# Designing a minibinder for a periplasmic heavy metal sensor

A phenylalanine juts from a helix rich in leucine and alanine near the start of the target, a periplasmic heavy metal sensor from an Acidobacteriaceae bacterium. This greasy stretch and the more polar patches nearby form the site for a helical minibinder of 92 residues.

Target sequence: MKTKMLAGLILAAFLGLNVAAQDWYHDREERYHGEGWRSQIFVQVRSDLDHVWSARHASDKERNRLERTKQELTQLQAKLDAGRFDNGTLNDVIDSIRKSANDDRLSPRDRAVLSDDVNRLKDYQDNHNHWKR

Starting binder sequence: SLENLAEGFFGGFLDYLKGRFSEEEVREILRLIAEEARRNPEFRRLLKSMMEKYGKEYYRQNYPPDEAEVEALDIERFLEEFLRSVEKEANA

Computed backbone of the complex, before any changes:
Amino acid sequence: MKTKMLAGLILAAFLGLNVAAQDWYHDREERYHGEGWRSQIFVQVRSDLDHVWSARHASDKERNRLERTKQELTQLQAKLDAGRFDNGTLNDVIDSIRKSANDDRLSPRDRAVLSDDVNRLKDYQDNHNHWKR
Amino acid sequence: SLENLAEGFFGGFLDYLKGRFSEEEVREILRLIAEEARRNPEFRRLLKSMMEKYGKEYYRQNYPPDEAEVEALDIERFLEEFLRSVEKEANA
């Protein structure tokens, strides 16, 4: 009885994790259709970072770096909303996310997500004067 | 590496559980899995066969296509790494 229930739950979870992962990647790609993502770029990147690291065991040092980066993304979003540009903080964020994009503990698919985030952040950096205002 | 694959697969499994159960319930489920795998060889064998099927599918979805690499996966070691993660999280 208990063994069969446990096996059934595990089976459902193994099936579900593959489906849920595909749903997340699809939903992420949909968020970048059109122009609406530009005004929320730092919220989007923070969400990607959360997802990619949500169930991974980061070292204490790496966890501290990731938490700092998420705080900086929140600061950058507030500054974007206020029409301000902070290149120093942006460089810190880009460097930090690039480290994660090169971390072989992450799947190649997750590393590609973070590499795309770096590219979008650099695009903002290069075009901040014309970034949807 | 096999360790990174197992950690990612466990992460997906854990995310599934956290989306449906409370933190306390998740820890209890993980504890029960670890106990049953230790005391019940048939359960461990069943778990291994499920991990082979769905772990290979996870590989195909998250890594560049390489069927030779998929067929070469050390499923016993993959299971051992998965159960290590189960035990670690159950005791967190």

Every structure here is computed, and every binding outcome is inferred from those models rather than measured. Each step makes one swap in the binder's best design so far and is compared with that design.

## 1. Tyr63Asn

Binder Tyr63, in helix 3, rests against target Ser107 and Pro108; what happens with asparagine there?

Predicted affinity is far lower, and tyrosine stays. The variant cannot be placed reliably on the target, so its contacts are unknown. The broad ring probably provides support that a small amide cannot.

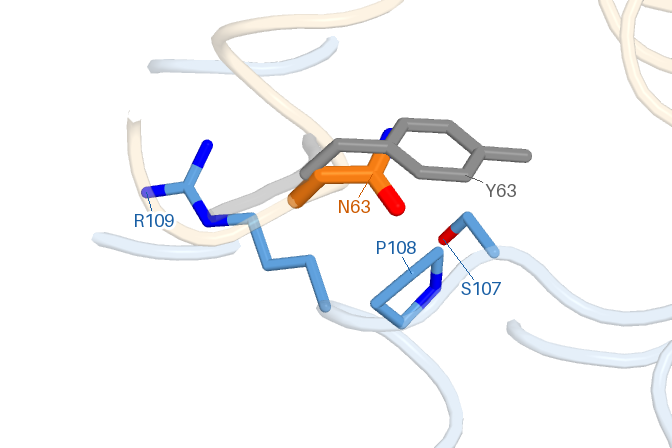
Tyr63Asn is shown with the old side chain in gray, the new one in orange, and target Ser107, Pro108 and Arg109 in blue. Each close-up shows one of several predicted models, with close polar atoms joined by dashes; the discussion ignores those that don't recur across predictions.

## 2. Pro64Glu

What comes of putting glutamate in place of binder Pro64, a loop residue touching target Pro108?

The result is a better predicted binder, and the swap is carried forward. Glu64 has no steady target partner, and binder Glu7 loses its packing against target Arg56, so the contacts do not explain the gain.

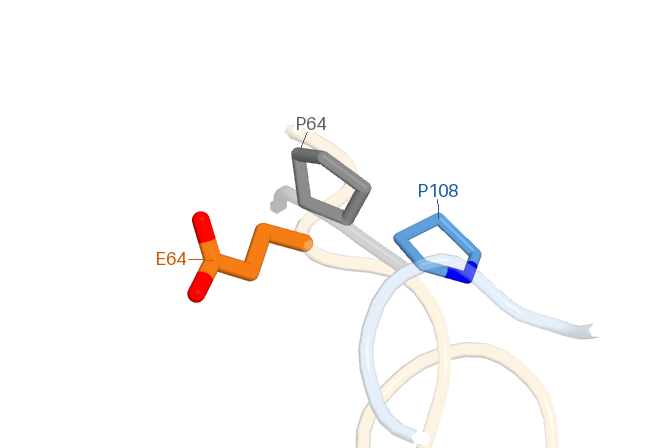
Pro64Glu appears beside target Pro108.

## 3. Glu7Ala

Binder Glu7, in helix 1, now only grazes target Arg56 and His57; does trimming it to alanine matter?

Predicted affinity is about the same, so glutamate remains. Alanine just brushes target Arg56, suggesting that the longer, charged side chain adds little.

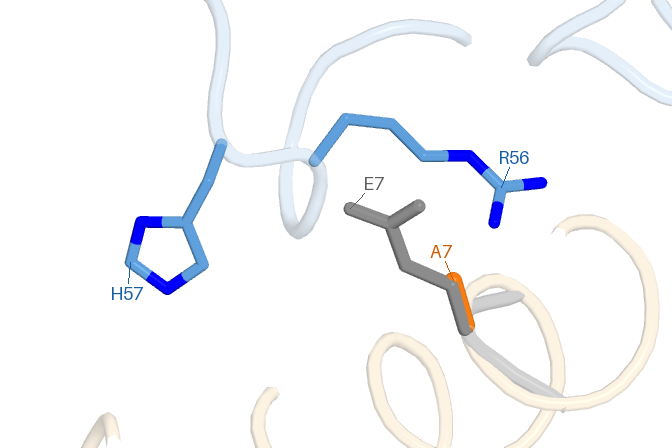
Glu7Ala is drawn with target Arg56 and His57.

## 4. Phe9Tyr

In helix 1, binder Phe9 lies against target Phe14 and Leu17; what does adding tyrosine's hydroxyl do?

It makes a poorer predicted binder and is dropped. The ring keeps both partners, while binder Leu47 loses target Phe14 and binder Glu89 gains a hydrogen bond to target His57. A polar hydroxyl may be awkward to accommodate in such greasy surroundings.

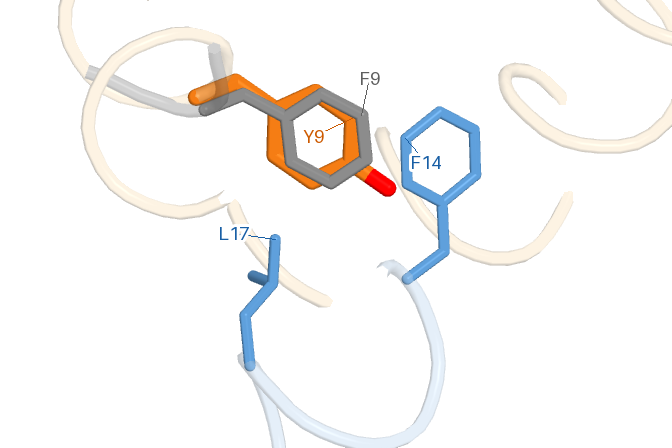
Phe9Tyr is shown with target Phe14 and Leu17.

## 5. Gln61Ile

Binder Gln61, in helix 3, touches target Asn18 and Gln22, and its backbone hydrogen-bonds to target Arg109. How does isoleucine compare?

Predicted affinity is far higher, making this the best design so far. Ile61 keeps those contacts and adds target Tyr25. Nearby, binder Asn62 gains a backbone hydrogen bond to target Ser107, and binder Glu64 forms a salt bridge with target Arg109. The branched hydrocarbon probably fits against the tyrosine ring and helps seat this whole segment.

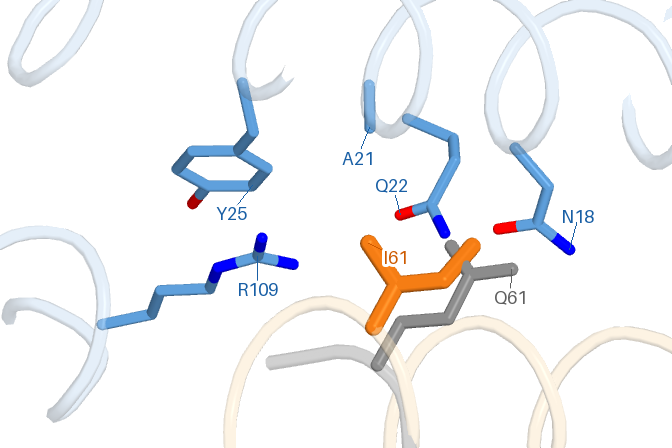
Gln61Ile appears with target Asn18, Ala21, Gln22, Tyr25 and Arg109.

## 6. Glu28Arg

Binder Glu28, in helix 2, has no lasting target contact; what if arginine reverses its charge?

Predicted affinity hardly moves, and the swap is set aside. Arginine finds no partner either, probably because the position is too far from the target.

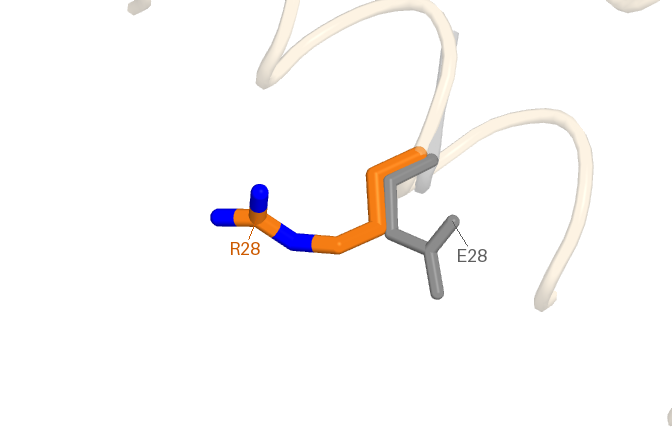
Glu28Arg is shown with no target residue near enough to draw.

## 7. Tyr54His

Binder Tyr54, in helix 3, covers target Leu11, Phe14 and Leu15, with a backbone hydrogen bond to target Asn18. How does histidine fare?

It is a comparable predicted binder, and tyrosine is retained. Histidine keeps all these contacts, so a smaller ring seems sufficient.

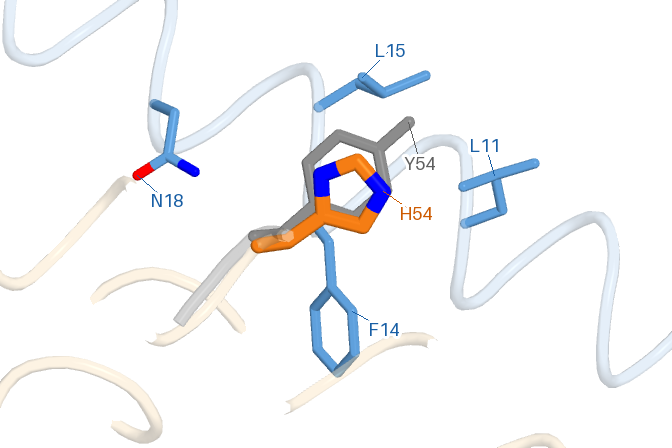
Tyr54His is drawn with target Leu11, Phe14, Leu15 and Asn18.

## 8. Phe9Leu

What if binder Phe9, still against target Phe14 and Leu17, becomes leucine?

Predicted affinity is essentially unchanged, so phenylalanine stays. Leucine touches both partners. Binder Met50 gains target Ala7, while binder Tyr16, Phe43 and Leu47 lose target Gly16, Ile10 and Phe14, respectively. Together with step 4, this suggests that nonpolar character matters more here than an aromatic ring.

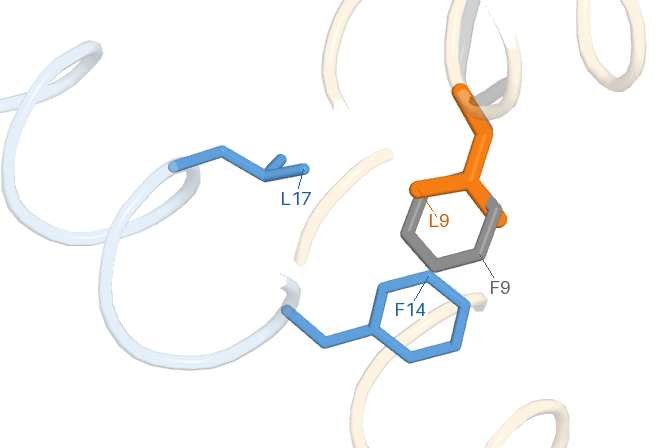
Phe9Leu appears beside target Phe14 and Leu17.

## 9. Gly12Ile

Binder Gly12, in helix 1, skims target Leu17 and Ala55; what follows from giving it isoleucine's side chain?

The variant is a far poorer predicted binder, and glycine remains. Ile12 presses on target Leu17, which binder Phe9 loses. Binder Tyr16 also loses target Gly16, and binder Asn4 loses its backbone hydrogen bond to target Arg56. New contacts form elsewhere with target Ala55 and His57. The added bulk likely pushes helix 1 out of its close fit.

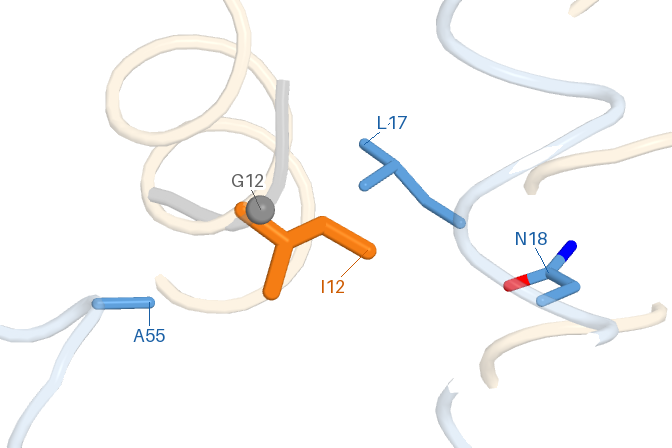
Gly12Ile is shown with target Leu17, Asn18 and Ala55.

## 10. Leu17Tyr

Binder Leu17, in helix 1, meets target Leu9; what does the larger tyrosine do?

Predicted affinity stays level, and leucine is kept. Tyrosine touches target Leu9 and Ala13 and hydrogen-bonds to the backbone of target Leu9 and Ile10, while binder Glu36 reaches target Leu6. The cost of removing water from the hydroxyl may offset the extra contacts.

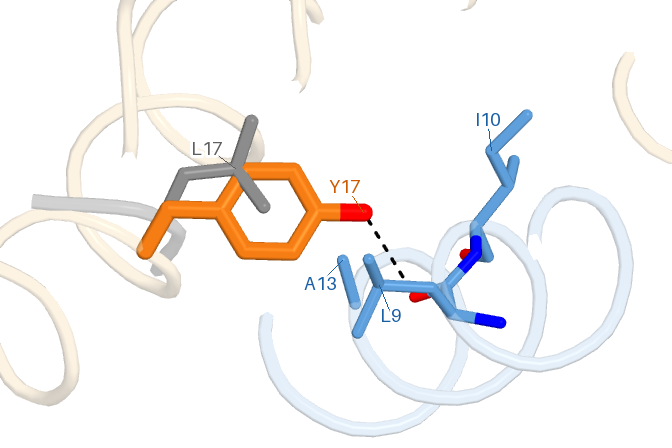
Leu17Tyr is drawn with target Leu9, Ile10 and Ala13.

## 11. Phe13Met

How does methionine serve in place of binder Phe13, which reaches from helix 1 to target Ile10, Ala13 and Phe14?

The two are similar predicted binders, so the swap is not adopted. Methionine retains only target Phe14, and binder Leu47 loses its contact with that ring. A flexible nonpolar chain may fill enough of the space.

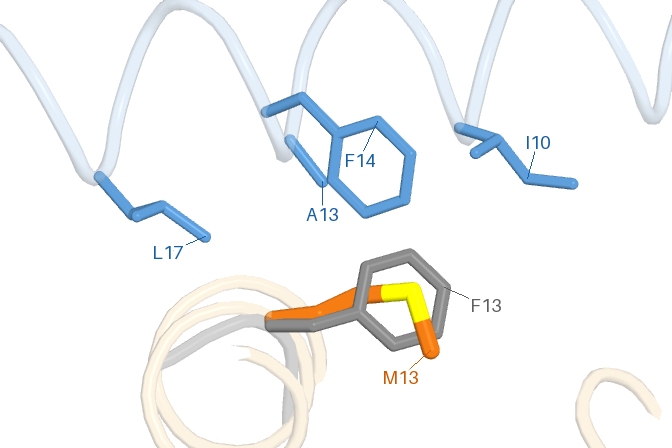
Phe13Met appears with target Ile10, Ala13, Phe14 and Leu17.

## 12. Ile61Glu

Binder Ile61 sits against target Asn18, Gln22 and Tyr25, its backbone bonded to target Arg109. What happens with glutamate?

Predicted affinity is far lower, and isoleucine stays. Only the backbone hydrogen bond survives at this position. Binder Asn4 and Tyr54 lose backbone hydrogen bonds to target Arg56 and Asn18, respectively, and binder Tyr58 loses target Leu17. As the comparison with glutamine suggested, this spot seems to favor hydrocarbon over polar or charged groups.

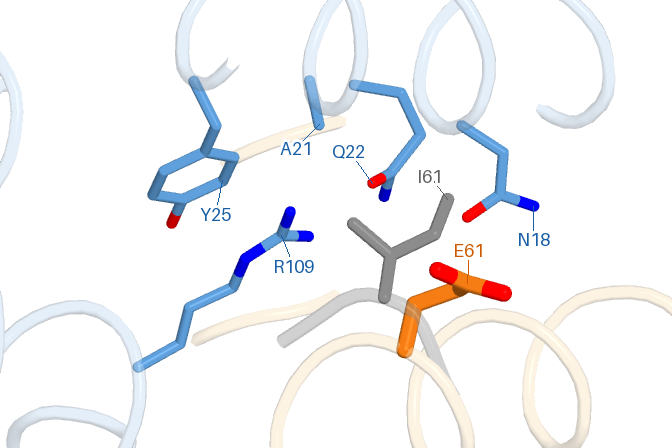
Ile61Glu is shown with target Asn18, Ala21, Gln22, Tyr25 and Arg109.

## 13. Tyr58His

Binder Tyr58, in helix 3, leans on target Leu17; how does histidine do here?

This is a far poorer predicted binder, so tyrosine remains. His58 makes no stable target contact, and the salt bridge from binder Glu64 to target Arg109 disappears. Unlike at binder position 54, the smaller ring may be too short to reach its partner.

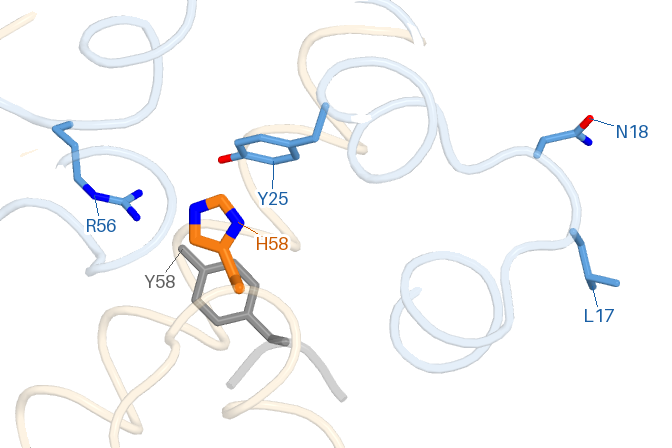
Tyr58His is drawn with target Leu17, Asn18, Tyr25 and Arg56.

## 14. Tyr16Leu

In helix 1, binder Tyr16 lies across target Ala12, Ala13 and Gly16; what changes with leucine?

Little changes in predicted affinity, and tyrosine is retained. Leucine trades target Ala12 for target Leu17, while binder Met50 gains target Ala7 and binder Leu47 loses target Phe14. Either side chain apparently covers this patch of small residues adequately.

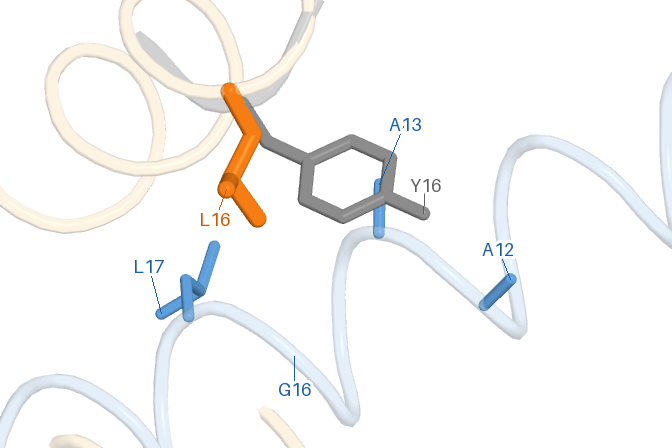
Tyr16Leu appears with target Ala12, Ala13, Gly16 and Leu17.

## 15. Phe21Met

What if binder Phe21, a loop residue resting on target Leu9, becomes methionine?

Predicted affinity is much the same, and phenylalanine stays. Methionine scarcely reaches target Leu9, while binder Ile29 picks up target Leu6. The ring's contact seems dispensable, perhaps because other binder residues also cover that spot.

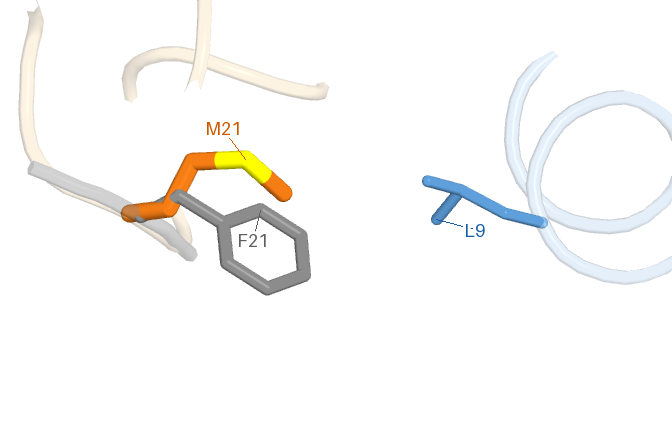
Phe21Met is shown beside target Leu9.

## 16. Asp15Asn

Binder Asp15, in helix 1, now makes only glancing contact with target Ser54 and Ala55; how does neutral asparagine compare?

Predicted affinity is higher, and the swap is kept. Asn15 hydrogen-bonds to the backbone of target Ser54. A likely reason is that its amide can donate a hydrogen bond to a backbone carbonyl, which charged aspartate cannot.

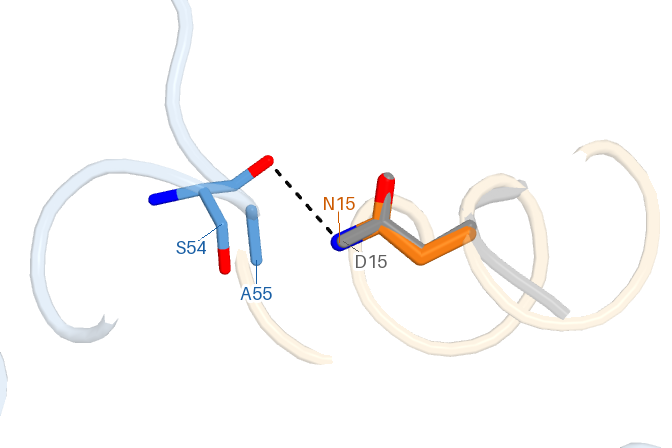
Asp15Asn is drawn with target Ser54 and Ala55.

## What this target wants from a binder

The best design overall is Asp15Asn + Gln61Ile + Pro64Glu, a far better predicted binder than the start, with a confidently modelled interface.

Final binder sequence: SLENLAEGFFGGFLNYLKGRFSEEEVREILRLIAEEARRNPEFRRLLKSMMEKYGKEYYRINYEPDEAEVEALDIERFLEEFLRSVEKEANA

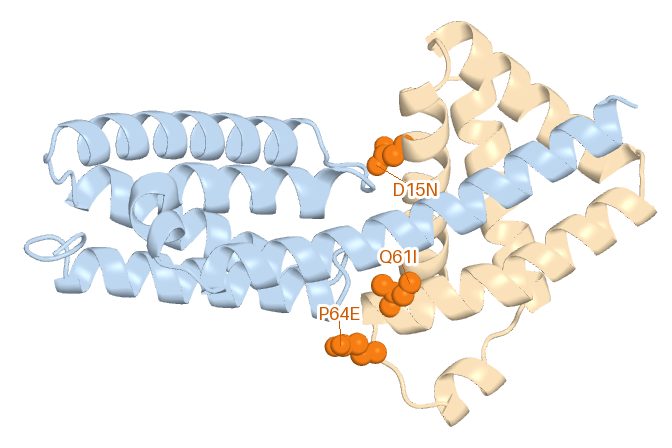
The final complex shows the target in pale blue and the binder in pale orange, with side chains that differ from the start as orange spheres.

The predictions favor a nonpolar cradle around the target helix from Leu6 to Leu17. Binder Phe9, Phe13, Leu47, Met50, Met51, Tyr54 and Phe82 surround target Phe14, though several of these are untested. The cradle tolerates individual swaps to leucine at binder position 9 or 16, methionine at 13 or 21, tyrosine at 17 and histidine at 54, without clear gain.

The end of binder helix 3 is more demanding. There the models favor tyrosine at 58 against target Leu17, isoleucine at 61 against target Tyr25, and tyrosine at 63 against target Ser107 and Pro108. Among polar positions, they favor binder Asn15 for the backbone of target Ser54, and binder Glu64, whose benefit appears before its salt bridge to target Arg109 does.

They disfavor a bulky replacement for binder Gly12, a ring hydroxyl at binder position 9, a polar or negative side chain at 61, and smaller polar replacements at 58 and 63. Extra contacts alone do not ensure higher predicted affinity.